# Side-chain variants of a nanobody against an ArsR family regulator

The site on this ArsR family transcriptional regulator from Actinomycetota posed a mixed chemical problem: its helices placed aromatic and aliphatic side chains beside charged ones. A binder had to cover nonpolar surface while leaving nearby charges paired or solvated. All structures and outcomes described here were computed rather than measured, with binding judged by evaluating the interfaces of predicted complexes.

Target sequence: MSKEGFKALADPTRRRMLELLRDGSMTAGEIAAHFDMTKPSISHHLGKLKAAGLIEDERRGQQIIYTLNMTVMQSLMRWFYSFSDATDSEGSHDPRS

Starting nanobody: EVQLVESGGRLVRTGGSLRLSCAASGFVDSIAFMGWFRQAPGKEREVVAAILLVIDFTWHADFVKGRFTISRDNAKNTVYLQMNSLKPEDTAVYYCAALADLSEDMDEPLGYWGQGTQVTVSS

Folding the sequences together gives this model.
């Protein structure tokens, strides 16, 4: 999940989609209105964000509503914590501790 | 490649305030996270605060909550650490760090560190 989360964040379009969802949930159509690209491209990006767990969808009648997954966002911050541990691991310690 | 330059560390009195800055340059468009770590003499390096830049999602370690605030300049690739109500135990070298993902082909993001800035809090 963390590796796939970072790969999903590597694309500026997907970063912008997350920024749009910061203020609340949106339909695919509402998201698409902010981009000049094809519908298959929009669906591709949303699919990558969903596969990485960064967004969730919820079906409401005929519409799909997308929302940020705040639990996964917190998990990415824990990954940032482990960056310090990895640096210490390279420097001066027993890897089995 | 990304380069990080910290500034702002100095001697302050207990109860004082200080603002640290970290300016990023180079391939800054790939930076996903920036944050602050600190290391006191004889102690392990520990995370102080972090920010996910694209949505300004912030996190602060429990030992600094209510006292330190991470923020960014919207017009610059610069993050700040506002440090209030400083205590002698906050004495440390403070390091800026960034995590960048240069492409989807990479298995892990690249980590970058600044050289550190000394903060000393006197009694």
């Amino acid at each position: 999940m963390s590796k796939e989360g970072f790969k999903a964040l590597a694309d500026p379009t997907r970063r912008r989609m997350l920024e749009l969802l910061r203020d609340g949930s949106m339909t695919a159509g509402e998201i698409a209105a902010h981009f000049d690209m094809t519908k298959p491209s929009i669906s591709h990006h949303l699919g990558k964000l969903k596969a990485a767990g960064l967004i969730e969808d919820e079906r409401r009648g005929q519409q799909i509503i997308y929302t940020l997954n705040m639990t996964v966002m917190q998990s990415l911050m824990r990954w940032f914590y482990s960056f310090s541990d990895a640096t210490d691991s390279e420097g001066s310690h027993d890897p089995r501790s | 490649e990304v380069q990080l330059v910290e500034s702002g560390g100095r001697l302050v009195r207990t109860g004082g305030s200080l603002r640290l800055s970290c300016a990023a340059s180079g391939f800054v468009d790939s930076i996903a996270f920036m944050g602050w770590f600190r290391q006191a003499p004889g102690k392990e390096r520990e995370v102080v605060a972090a920010i996910l830049l694209v949505i300004d999602f912030t996190w602060h370690a429990d030992f600094v909550k209510g006292r330190f605030t991470i923020s960014r300049d919207n017009a610059k690739n610069t993050v700040y650490l506002q440090m209030n109500s400083l205590k002698p135990e906050d004495t440390a070298v403070y390091y800026c760090a960034a995590l960048a993902d240069l492409s989807e082909d990479m298995d892990e993001p690249l980590g970058y560190w600044g050289q550190g800035t000394q903060v000393t809090v006197s009694s």

Each variant was built on the working design, the best one so far. Mutated positions belong to the nanobody, and numbering is sequential along each chain.

## D to G at position 56

D56, in CDR2, formed a salt bridge with target R22. The glycine variant came out behind the starting design in the prediction and had no reliable pose. Added loop flexibility may have contributed, so the lost charge was not necessarily the cause.

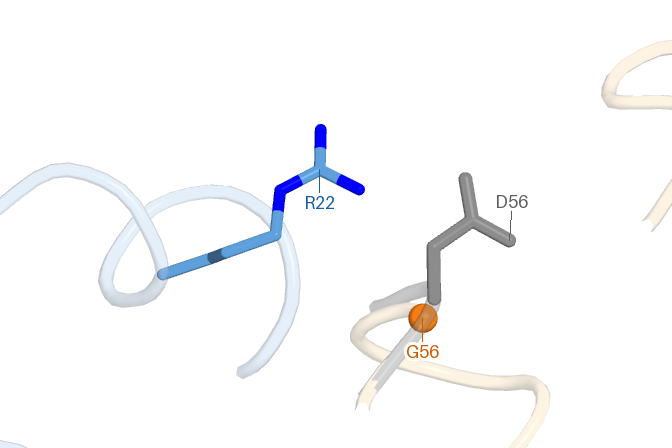
D to G at position 56 beside target R22, with the old side chain gray, the new residue orange and the target blue. Only one of the repeated predictions is pictured each time, with dashes for its possible hydrogen bonds; the text goes by what most predictions agree on, which may be fewer bonds.

## I to Y at position 55

I55, also in CDR2, rested against target L18, E19 and M73. Tyrosine put the design behind, and the complex could not be modelled confidently. Its large ring may have fitted poorly where a branched aliphatic side chain had sat.

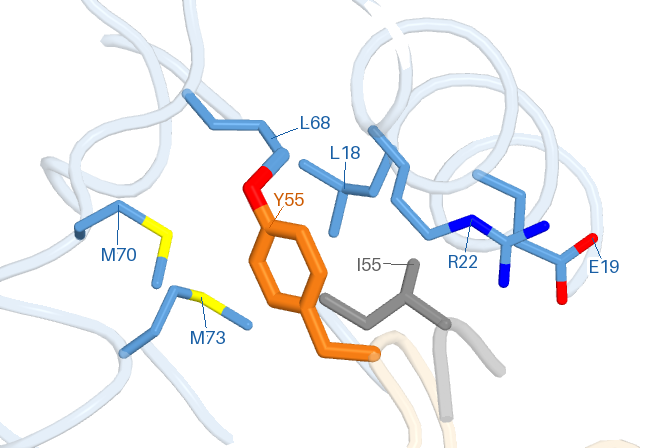
I to Y at position 55, with target L18, E19, R22, L68, M70 and M73.

## W to F at position 59, L to Y at position 99 and E to W at position 104

W59 in CDR2 contacted target M77, and L99 in CDR3 met target W79, F80 and F83. Binder E104 formed salt bridges with target R14 and K48, close to the like charge of D11. Together the mutations came out behind. No dependable pose emerged, and the effects of altered packing and lost charge could not be separated.

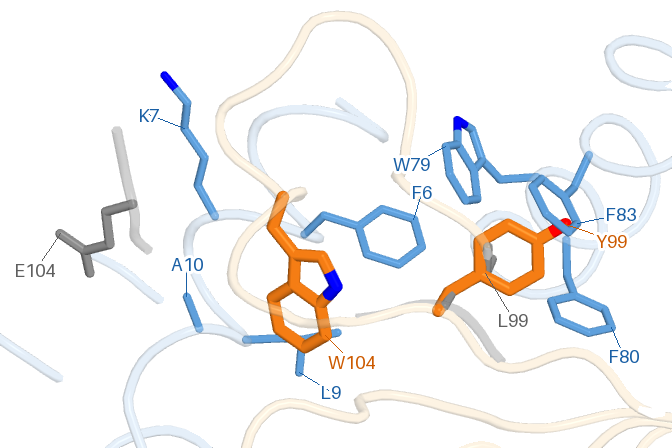
E to W at position 104 and L to Y at position 99, overlaid on the earlier pose near target F6, K7, W79 and F80.

## V to E at position 54

V54 in CDR2 lay against target R15. The prediction placed the glutamate variant behind, with its binding geometry uncertain. Although glutamate can pair with arginine, valine may have been covering the nonpolar stem of R15, a role less suited to a carboxylate.

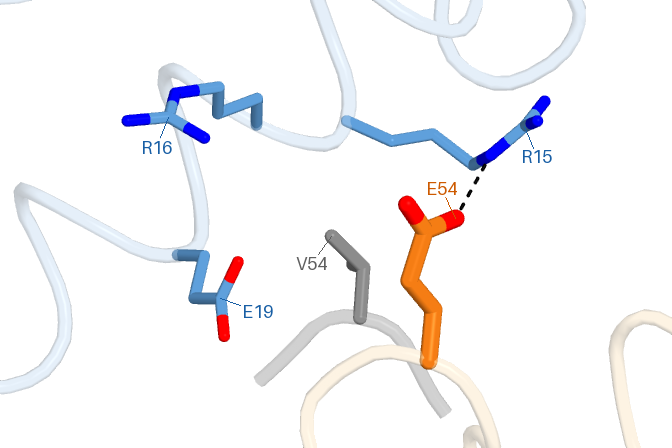
V to E at position 54, with target R15, R16 and E19.

## I to L at position 51, L to Y at position 99 and S to G at position 103

I51 in CDR2 and S103 in CDR3 only grazed target M77 and A10, respectively, while L99 sat against target W79, F80 and F83. This variant fell behind and lacked a trustworthy pose. Tyrosine at position 99 had now featured in two setbacks, suggesting crowding among the target's rings, but it was never tested alone.

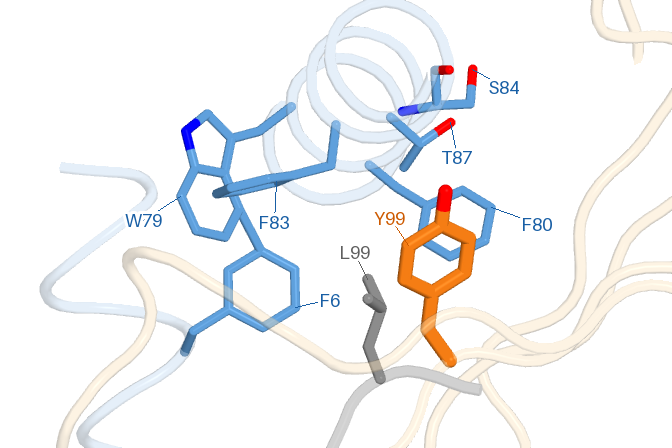
L to Y at position 99 near target F6, W79, F80 and F83.

## D to S at position 56

Serine replaced the CDR2 aspartate that paired with target R22. The variant came out about level with the working design and was not retained. S56 made only marginal contact with R22, so the salt bridge appeared dispensable. The earlier glycine result more likely reflected backbone freedom or the loss of a small polar side chain.

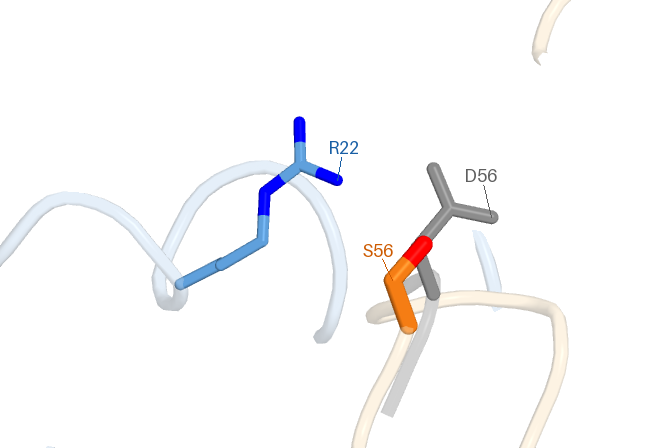
D to S at position 56 beside target R22.

## M to S at position 106

M106 in CDR3 brushed target K7. The prediction was essentially unchanged by serine, and methionine stayed. S106 touched K7 just as lightly, consistent with a peripheral position.

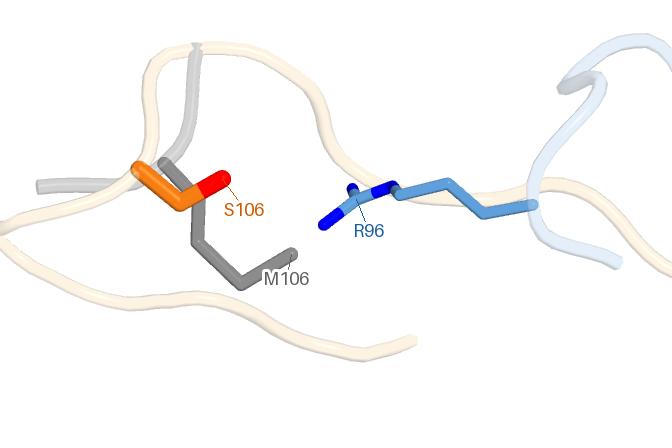
M to S at position 106, with target R96.

## A to L at position 50

A50 in CDR2 sat against target F80. With leucine, the design came out behind and could not be placed reliably on the target. The space beside that ring probably accommodated a methyl group but little more.

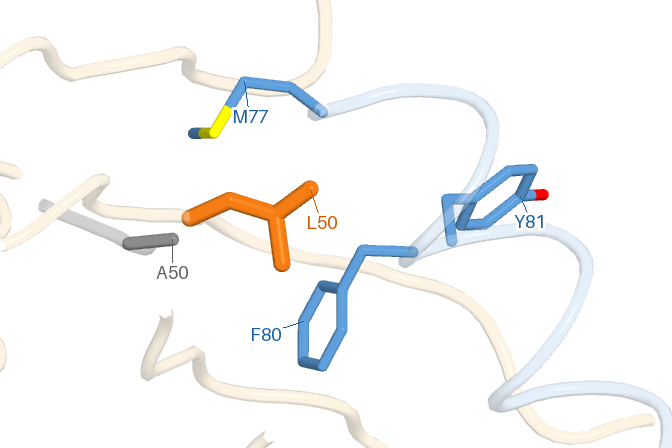
A to L at position 50, with target M77, F80 and Y81.

## I to F at position 51, I to H at position 55 and S to I at position 103

I51 and S103 made glancing contact with target M77 and A10, respectively, whereas I55 engaged target L18, E19 and M73. The combination landed far behind in the prediction, without a credible pose. As with tyrosine, a polar ring may have suited position 55 poorly, although the other mutations could have contributed.

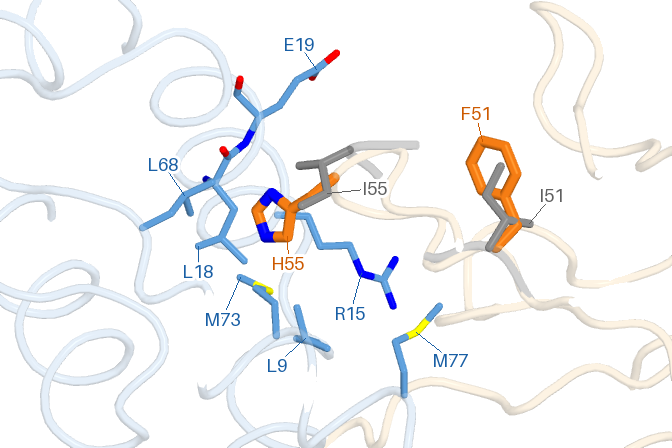
I to H at position 55 and I to F at position 51, overlaid on the earlier pose near target L18, E19, M73 and M77.

## F to I at position 33

F33 in CDR1 contacted target F6, L76, M77 and F80. The isoleucine variant came out ahead and became the working design.

I33 kept all of these partners except L76. In CDR2, binder L52, V54 and I55 gained packing with target M73, L18 and M70, respectively. Binder V47 and W59 lost their contacts with target Y81 and M77, and binder E104 lost its salt bridge to target R14. The smaller side chain may have let CDR2 settle closer to the nonpolar surface.

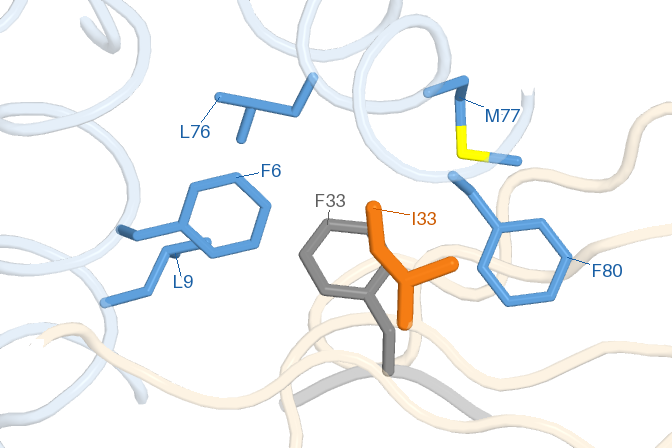
F to I at position 33, with target F6, L9, L76, M77 and F80.

## L to F at position 52, F to L at position 57 and G to M at position 111

In the working design's CDR2, L52 touched target M73 and F57 touched target Q74 and M77. G111 in CDR3 scarcely reached target F83. This set moved the design ahead in the prediction, and all three mutations were carried forward.

F52 spanned target L9, M73, L76 and M77, L57 met target M70 and M73, and M111 covered target F80 and F83. Elsewhere, binder L102 gained packing with target L9 and A10, while losses included a salt bridge from binder K76 to target E19. Fuller hydrophobic coverage was the likely benefit, though this variant alone could not apportion the credit.

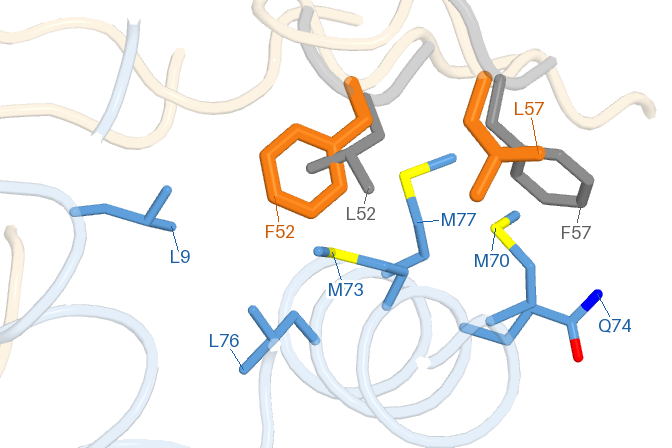
L to F at position 52 and F to L at position 57, with target L9, M70, M73, Q74, L76 and M77.

## I to R at position 33, A to I at position 97 and L to Q at position 99

I33 lay against target F6, M77 and F80. In CDR3, A97 contacted target F80, and L99 contacted target F6, W79 and F80. The variant came out far behind, and no convincing complex was obtained. Burying charged or polar groups among these rings was probably costly, and added bulk at position 97 may have compounded it.

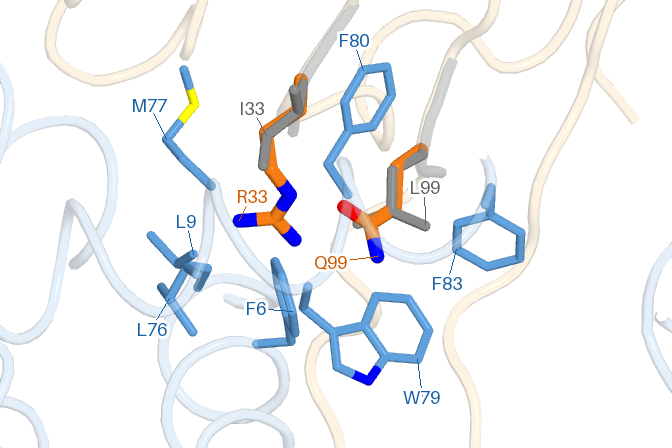
I to R at position 33 and L to Q at position 99, overlaid on the earlier pose near target F6, M77, W79 and F80.

## M to G at position 111

This mutation restored the original glycine where M111 covered target F80 and F83. It left the design far behind in the prediction. G111 only skimmed those rings, and binder D29 lost a backbone hydrogen bond to target R15. The reversal isolated a contribution from methionine, whose flexible chain probably filled space beside the aromatics.

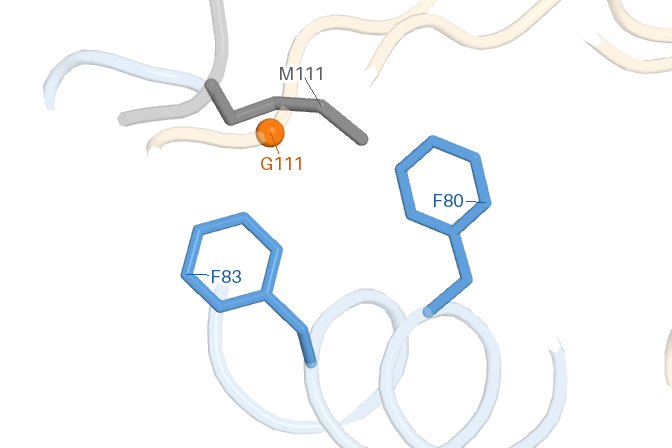
M to G at position 111, with target F80 and F83.

## P to M at position 109

P109 in CDR3 nestled against target F6 and W79. Methionine came out far behind. It kept contact with F6 but not W79, and binder A32 and L102 lost their packing with target F6. Proline likely supplied both a compact nonpolar surface and a restraint on loop shape.

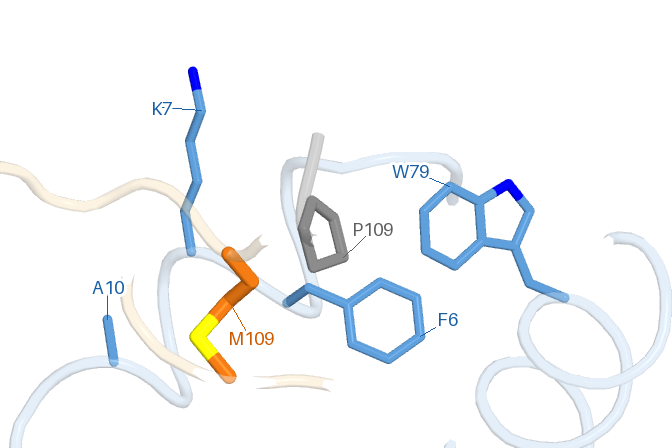
P to M at position 109, with target F6, K7, A10 and W79.

## F to A at position 52

The ring of F52 lay among target L9, M73, L76 and M77. The prediction put the alanine variant far behind. A52 retained only a faint contact with target M77, and new framework contacts with target D85 and A86 did not compensate. This patch appeared to need a large hydrophobic side chain.

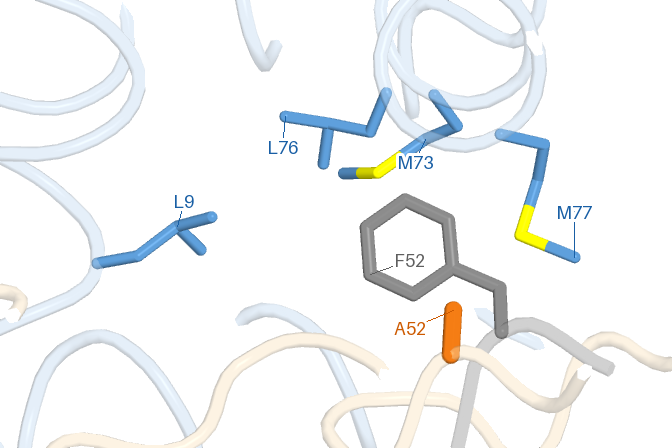
F to A at position 52, with target L9, M73, L76 and M77.

## E to L at position 104

In the working design, E104 in CDR3 formed salt bridges with target R14 and K48. The leucine variant finished far behind. L104 found no consistent partner, suggesting that this basic patch called for a complementary charge that a nonpolar side chain could not supply.

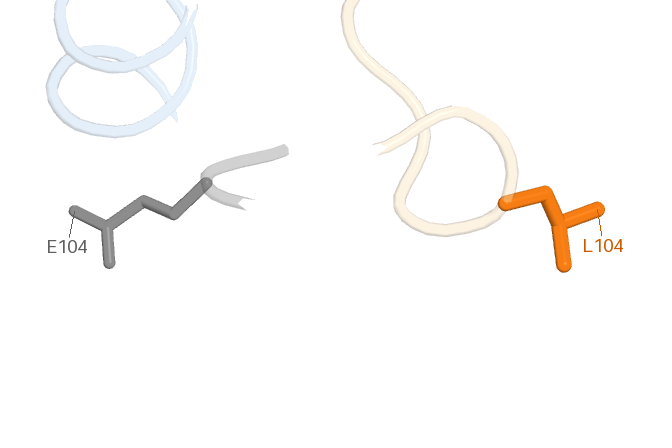
E to L at position 104, with the old binder overlaid on the new pose and no target residue near enough to draw.

## D to V at position 101

D101 in CDR3 had touched target F6 and A10 at the start but had no persistent contact in the working design. Valine came out ahead in the prediction and was kept. V101 packed against target F6 and A10, while binder A32 and L102 gave up contact with F6, and L102 also with target L9. Valine probably suited this nonpolar spot because it could be buried without desolvating a charge.

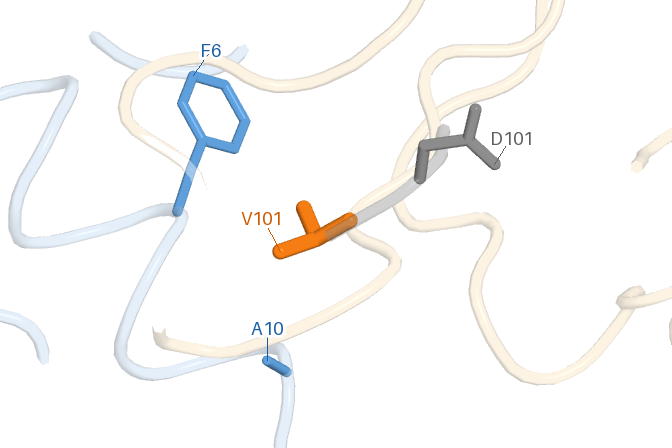
D to V at position 101, with target F6 and A10.

## The resulting design

The best design overall combined F to I at position 33, L to F at position 52, F to L at position 57, D to V at position 101 and G to M at position 111. It came out far ahead of the start, with a confidently predicted interface.

Final nanobody: EVQLVESGGRLVRTGGSLRLSCAASGFVDSIAIMGWFRQAPGKEREVVAAIFLVIDLTWHADFVKGRFTISRDNAKNTVYLQMNSLKPEDTAVYYCAALAVLSEDMDEPLMYWGQGTQVTVSS

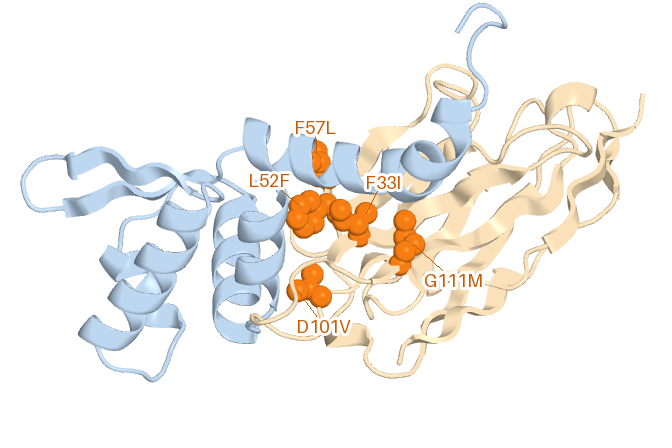
The whole final complex, with the target pale blue, the binder pale orange and side chains that differ from the start as orange spheres.

## What the predictions favored

The predictions favored a closely fitted hydrophobic face. Binder I33, A50, L99, V101, P109 and M111 covered the target surface formed by F6, A10, W79, F80 and F83. Size and shape mattered: isoleucine was preferred to phenylalanine at position 33, with a small residue at 50, valine at 101, proline at 109 and a long nonpolar chain at 111. In CDR2, a large aromatic at 52 and aliphatic residues at 55 and 57 covered the patch around target M73, although leucine at 57 was never tested alone.

Among the charges, glutamate at binder position 104 was favored opposite target R14 and K48, whereas position 56 accepted aspartate or serine. The predictions argued against glycine at 56 or 111, alanine at 52, extra bulk at 50, an acid at 54 and polar rings at 55. More tentatively, since they appeared only in combinations, polar or charged replacements at 33 and 99 were also disfavored.